The target is a non-LTR retroelement reverse transcriptase from Solanoideae, or possibly one domain of it.

Target sequence: MWLQLQNRLNTTDRLKKWGLDIELKCVLCRLHLESRDHMYTRCPYSQQVWSKLLQWIQFVQAPYNNWSQYVLGIIDAAKGKTPTAQIFKLVYTEYVYAIWIERNHRIFEKDSRTWESLAREIAYICCVRASQKTMQAIHQFAF

Starting binder: NKLKKKIKELLEEQDELVDELEEEGADMDEFEMAIIAVYVILGGDEDDDDEDDLELAIEYMEMYIDMFKDMLKFLKQ

Structure prediction before any mutation:
């Protein structure tokens, strides 16, 4: 089972073939070429959302210089059963989903939200989805 | 394990949907993030047996699958 999941991650070439490097500007910020790396590590829109969420949960993210360091840092922050790690993985996974949904809305439905509104919605959803144990810890943070 | 069996089933369903989306010309770069998100939930641990982690992974995988189905429906219009 986990070997199959790891094989999906190791097929980056397959995914890159589908996401040809077309000179399309990112629909979130409209400043730079769209790519996975841009959308999650450099896009001003996404970074404002993520920075607000990190501030909300009082988390200091490790610096990174490339995609591999970024992903490894996220995995390291999500490891373990501490309230901090459990909150981080919940917030990160909702953030990833929400950015993708916002991108799709802008592309397919031509509907958009400000980064402030999206950040607030992510925080709300995280509070709704949190387990009872995590819910007590997450309530201590003021958005 | 029942939850791990469900995750395997969802991975297979996701693979089929991604293949269909590629046939419709979708840009698939972001589908890597669906896989990364599951791996992050599990802390990069191949043997994570924590039910909360597994249930969270299943929940987000189902959400991604629903999103892929909506994209496919839109592209086939």

All structures and binding effects described here come from computed models of the complex, and none has been measured.

## Design 1: M67I

M67I leaves predicted binding essentially unchanged, so the starting binder remains the incumbent. In the binder's third helix, M67 lies against target W100 and I101. Isoleucine keeps both contacts and adds target Y97, while binder M28 picks up target T12. The site appears to accept either aliphatic side chain.

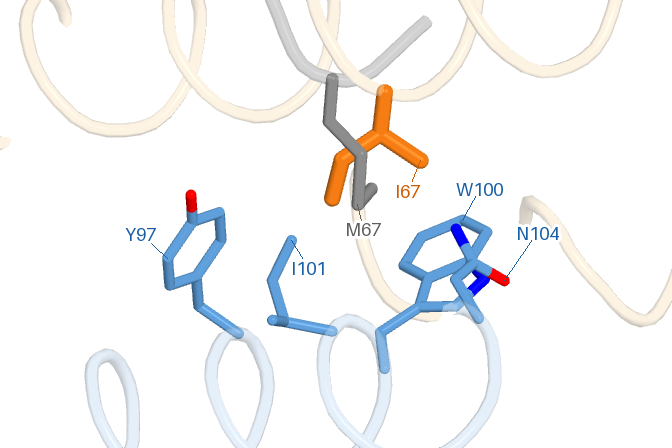
M67I beside target Y97, W100, I101 and N104, with the old side chain in gray, the new one in orange and target residues in blue. In every panel, a dashed line is a polar contact in that particular model; only those that persist from model to model count as bonds in the text.

## Design 2: L56T + M63F

With L56T + M63F, the predicted effect is strongly negative. Both positions are in helix 3. L56 only grazes target L90, and threonine makes no lasting contact. M63 rests against target Y97 and R129, whereas phenylalanine just brushes Y97. Binder Y39 also loses target L5 and L9. A rigid ring may fit poorly where methionine can bend, though either change could be responsible.

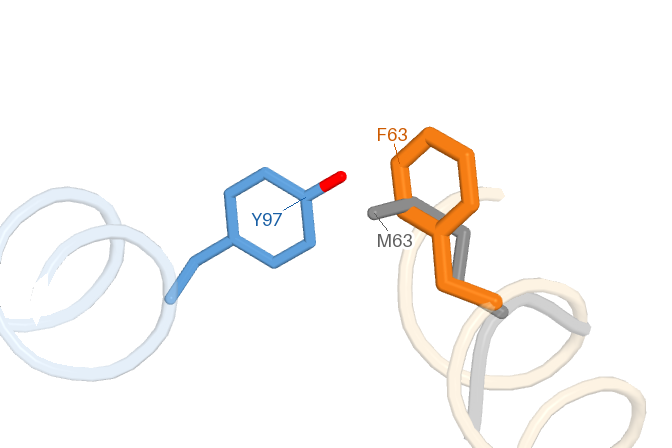
M63F and target Y97, with the old binder laid onto the new pose.

## Design 3: I41Y

I41Y is predicted to weaken binding sharply. I41, in helix 2, contacts target T93 and hydrogen-bonds to target K89 through its backbone. Tyrosine preserves that bond but trades T93 for packing against K89 and L90, and the pose shifts. Despite some new packing elsewhere, binder D50 and D53 lose their salt bridges to target K81 and K89. The ring probably needs more room than the original arrangement allows.

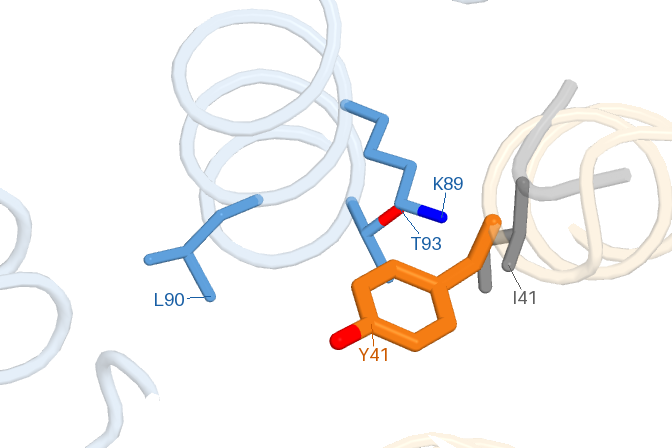
I41Y with target K89, L90 and T93.

## Design 4: M67F

The predicted effect of M67F is negative. Phenylalanine stays against target W100 but exchanges I101 for the polar N104. Methionine and isoleucine both reach I101 and fare alike, which suggests that this position needs a shape that fits against W100 and I101 together. Hydrophobicity alone seems insufficient.

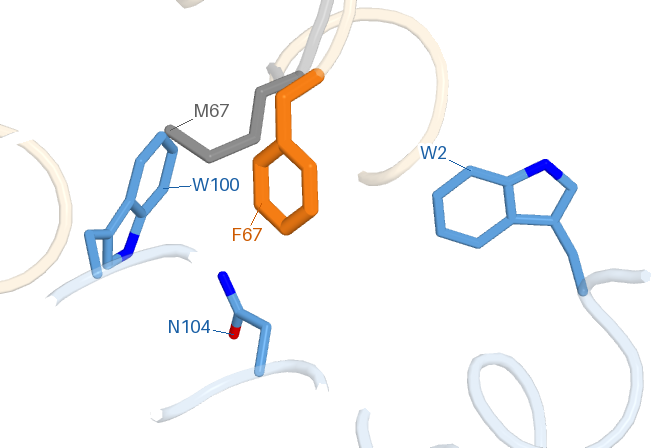
M67F with target W2, W100 and N104, the old binder laid onto the new pose.

## Design 5: F31M + Y60D

Together, F31M + Y60D are predicted to weaken binding greatly. In helix 2, methionine retains the contact F31 makes with target W100. The disruption is more evident in helix 3, where Y60 lies across target T93, E94, Y97 and R129 and hydrogen-bonds to E94. Aspartate forms a salt bridge with R129, but gives up the ring's packing and puts a negative charge beside E94. That exchange is the likelier cause, although it is not tested alone.

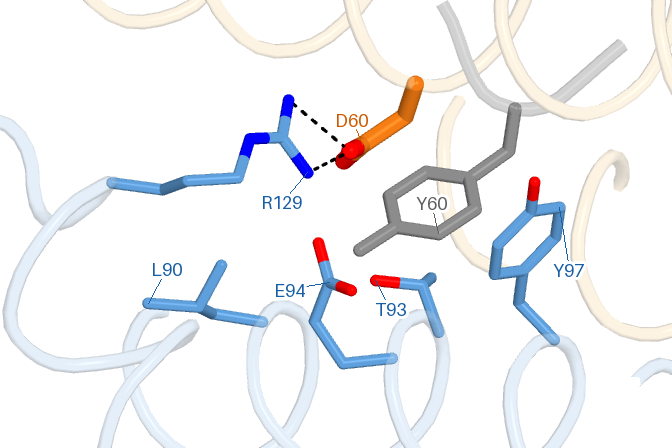
Y60D among target L90, T93, E94, Y97 and R129.

## Design 6: D50G

D50G has a negative predicted effect. From the loop between helices 2 and 3, D50 leans against target K81 and forms a salt bridge with it; glycine hardly reaches the lysine. Target K89 also loses its salt bridge to binder D53 and its hydrogen bond to the I41 backbone. Removing the charge, and perhaps loosening the loop, seems to unsettle the binder's hold on this basic patch.

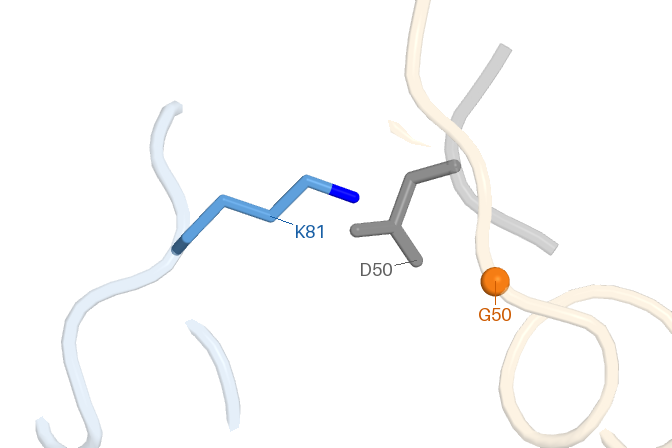
D50G next to target K81.

## Design 7: I35F

I35F is predicted to strengthen binding, and this design becomes the incumbent. I35, in helix 2, sits against target L5, R8 and L9. Phenylalanine makes only glancing contact with L5 and R8, and binder D50 loses its packing against target K81. The contacts do not explain the gain.

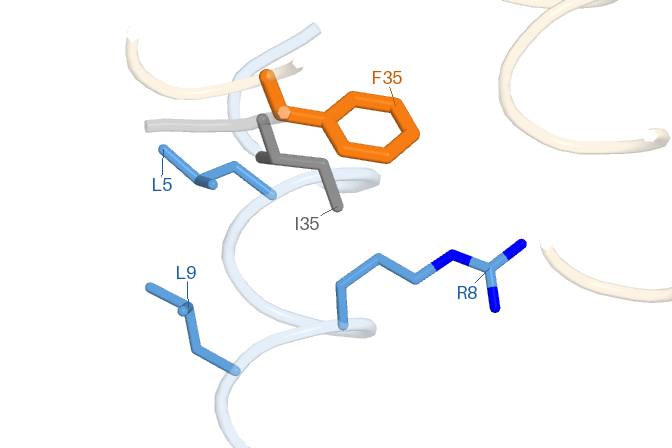
I35F with target L5, R8 and L9.

## Design 8: V40W + E59Q

For V40W + E59Q, the predicted effect is large and negative. In the incumbent, V40 of helix 2 nestles against target I74 and Y92, while E59 of helix 3 contacts target R129 and forms a salt bridge with it. The new complex cannot be modelled reliably, so its contacts are unknown. Tryptophan may overfill a site suited to valine, and glutamine removes the charge that pairs with R129, but their shares cannot be separated.

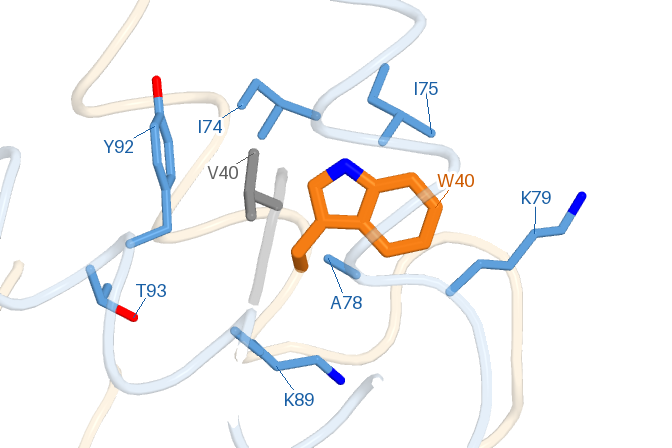
V40W with target I74, I75, A78, K79, K89, Y92 and T93.

## Design 9: A34M + Y60T

A34M + Y60T is predicted to weaken binding substantially. In helix 2, methionine turns the marginal contact of A34 with target W100 into firmer packing. Threonine at 60, however, keeps only target T93, losing Y97, R129 and E94 with its hydrogen bond. Binder M63 also loses R129, and binder Y64 its hydrogen bond to the Y97 backbone. Both designs lacking Y60 fare badly, which points to the tyrosine, though each carries another change.

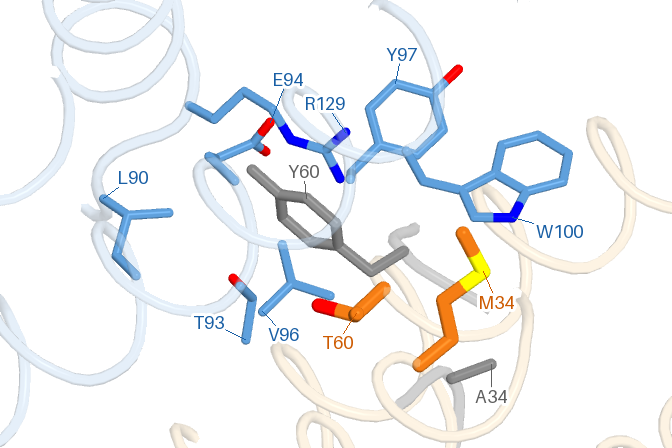
Y60T and A34M with target L90, T93, E94, V96, Y97, W100 and R129.

## Design 10: E12D + M33W

The pair E12D + M33W has a negative predicted effect. E12, in helix 1, only skims target Q4, and aspartate loses even that. M33 of helix 2 reaches among target R36, Y40, W67, V96 and W100. Tryptophan gains Y97 but lets go of R36 and W67, while binder Y60 and Y64 lose their packing and hydrogen bond, respectively, with Y97. The indole plausibly crowds its neighbors, although a contribution from E12D cannot be excluded.

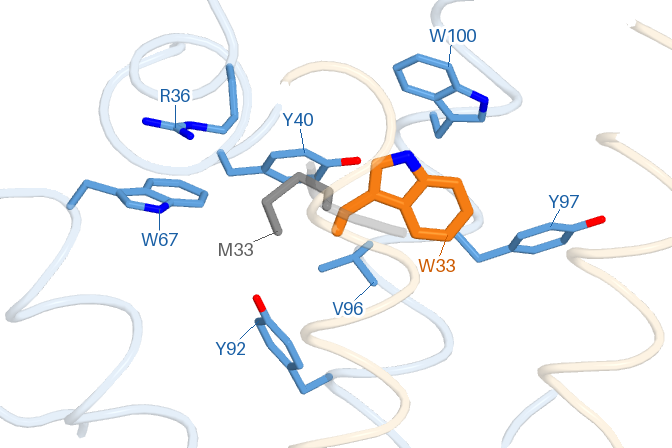
M33W among target R36, Y40, W67, Y92, V96, Y97 and W100.

## Design 11: E12S + V38A

Binding is predicted to weaken with E12S + V38A. Serine, like the glutamate it replaces, is only just in touch with target Q4. V38 in helix 2 has no persistent target contact, and alanine merely grazes target L5. Farther away, binder D52 loses its salt bridge to target K133. The contacts at the changed positions offer little explanation.

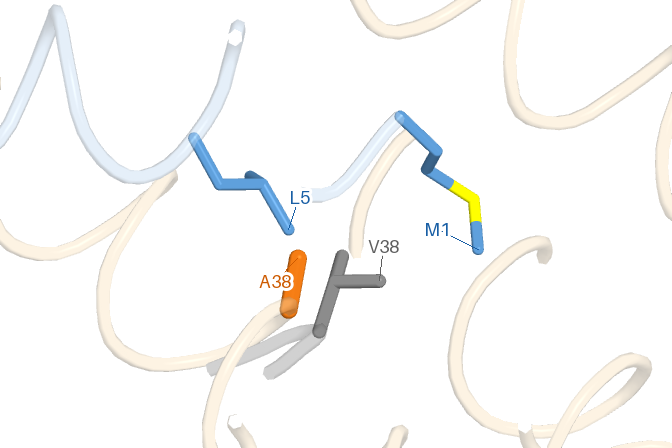
V38A near target M1 and L5.

## Design 12: A34Q

On its own, A34Q has a negative predicted effect. Glutamine engages target W100 no better than alanine does. Meanwhile, binder Y64 loses its packing against W100 and its hydrogen bond to the target Y97 backbone, and binder Y60 loses target R129. The same hydrogen bond disappears in the design containing A34M, so a longer side chain here may disturb the seating of helix 3.

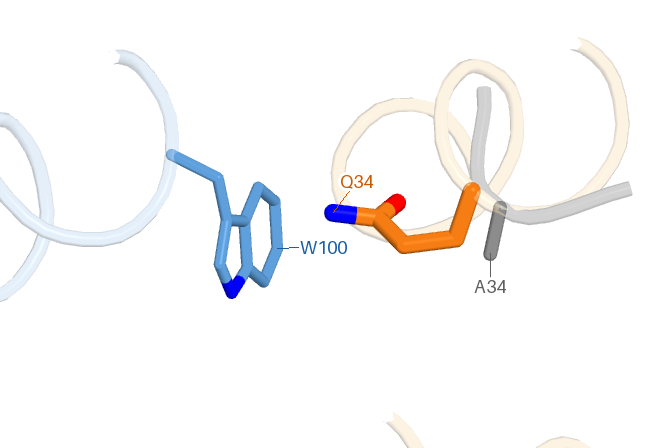
A34Q beside target W100.

## Design 13: M28Q + F74Y

M28Q + F74Y has a positive predicted effect, and both changes pass into the new incumbent. In helix 2, glutamine contacts target R14 as M28 does. Near the end of helix 3, tyrosine preserves the packing of F74 against target F108 and adds contact and a hydrogen bond with target E109. Binder F35, I36 and I41 also gain packing against target L5, V71 and K89, respectively. The added hydroxyl is a plausible explanation, but neither change is isolated.

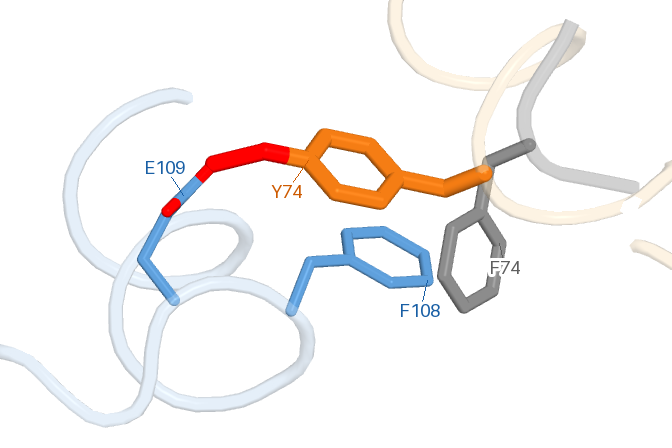
F74Y with target F108 and E109.

## Design 14: M63L + Y64G

M63L + Y64G is predicted to weaken binding. Leucine keeps target Y97 but lacks methionine's contact with R129. Glycine removes the ring that Y64 sets against target Y97 and W100, leaving only faint contact, and binder F31 loses W100 too. Lost aromatic packing and glycine's poor helix propensity could both matter, as could the shorter reach at 63.

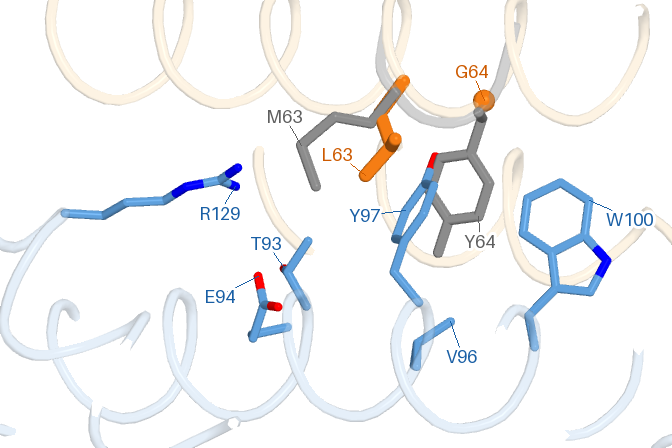
Y64G and M63L with target T93, E94, V96, Y97, W100 and R129.

## Design 15: D29E

The predicted effect of D29E is neutral, and the incumbent stays. D29, early in helix 2, contacts target R14. The longer glutamate instead lies against target R36 and forms a salt bridge with it, but also approaches the like-charged target D37. That repulsion, along with lost contacts to target M1, L5 and R8 elsewhere, may cancel the benefit.

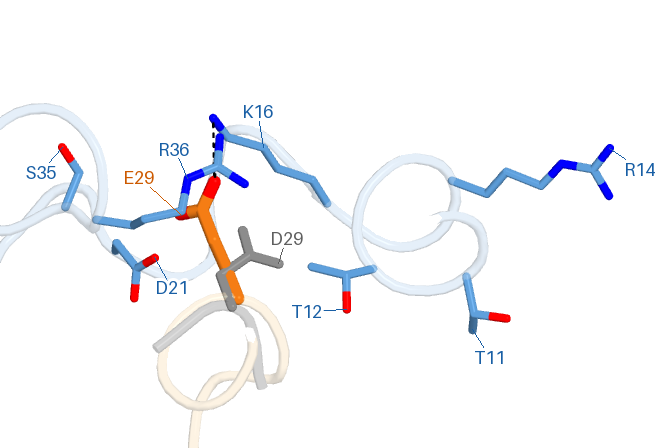
D29E with target T11, T12, R14, K16, D21, S35 and R36.

## Design 16: E30M

E30M is predicted to strengthen binding and is carried forward in the new incumbent. E30, in helix 2, forms a salt bridge with target R103 but sits close to the negative charge of target E34. Methionine gives up both and settles against target R36, M39, Y40 and W100. Binder D29 now touches target S35 and hydrogen-bonds to the R36 backbone, though binder L75 loses target F108. Nonpolar packing and relief of repulsion apparently outweigh the salt bridge.

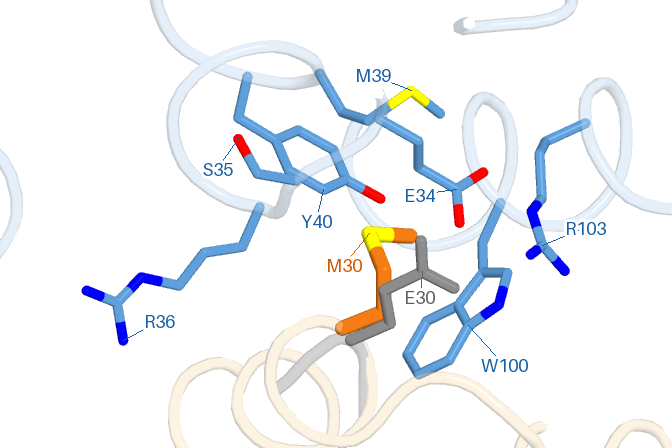
E30M among target E34, S35, R36, M39, Y40, W100 and R103.

## Design 17: M33P + M63K

With M33P + M63K, the predicted effect is negative. Proline keeps target R36, Y40 and W67 but falls short of V96 and W100. Close by, binder D29 loses S35 and its hydrogen bond to the R36 backbone, and binder M30 loses Y40, consistent with proline distorting helix 2. Lysine at 63 retains target Y97 and trades R129 for a salt bridge with target E94. Either change, or both, may account for the loss.

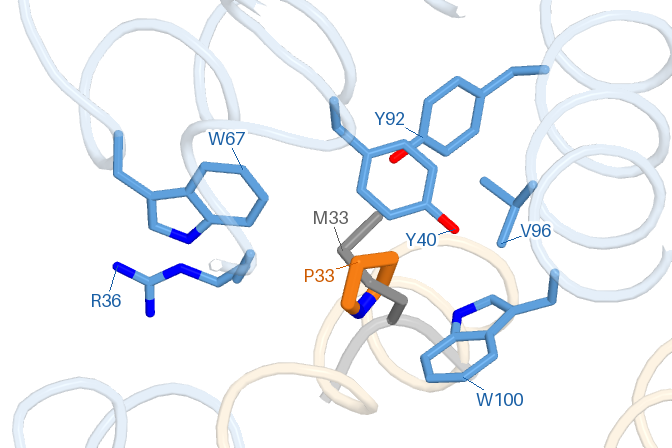
M33P with target R36, Y40, W67, Y92, V96 and W100.

## What the target asks of a binder

The best design overall is design 16, which carries M28Q + E30M + I35F + F74Y. It is predicted to bind much more strongly than the starting binder, and its interface is modelled with confidence.

Final binder: NKLKKKIKELLEEQDELVDELEEEGADQDMFEMAFIAVYVILGGDEDDDDEDDLELAIEYMEMYIDMFKDMLKYLKQ

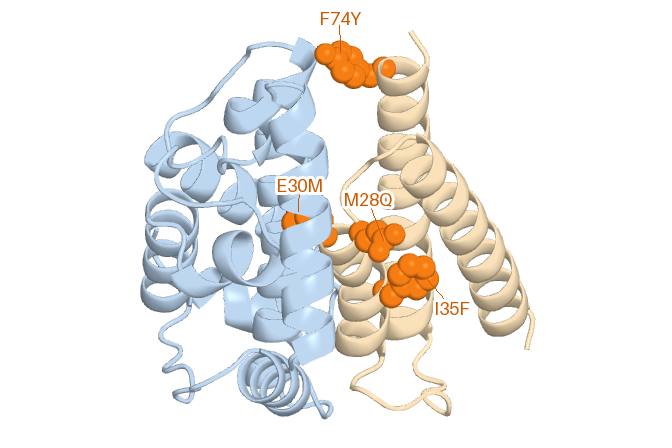
The final complex, with the target in pale blue, the binder in pale orange and side chains that differ from the start as orange spheres.

The predictions favor a nonpolar and aromatic core contributed by binder helices 2 and 3. Binder M30, F31, M33, Y64, M67 and F68 gather around target W100, while Y60, M63 and Y64 cover target Y97. Methionine is preferred to glutamate at 30, and position 67 accepts methionine or isoleucine. Tyrosine at 60 and 64 offers both packing and hydrogen bonding, and methionine appears well suited to 33 and 63, although the evidence for these positions comes from paired changes.

Along helix 2, the models favor a small residue at binder position 34 and compact aliphatic side chains at 40 and 41, facing target I74, Y92 and T93. Around the edge, acidic binder residues meet basic target ones: E32 pairs with R36, D50 with K81 and K133, D52 with K133, D53 with K89, and E59 with R129. Phenylalanine at 35 is favored for reasons the contacts leave open. Q28 and Y74 are supported only as a pair, and the final model retains the packing of Y74 against target F108 without a steady hydrogen bond to E109.

The predictions argue against aromatic rings at binder positions 41 and 67, and less directly at 33, 40 and 63. They also disfavor glycine at 50 and, with less certainty, stripping the rings from 60 or 64 or placing proline at 33. An acidic side chain close to target E34, D37 or E94 is a doubtful bargain even when it makes a salt bridge.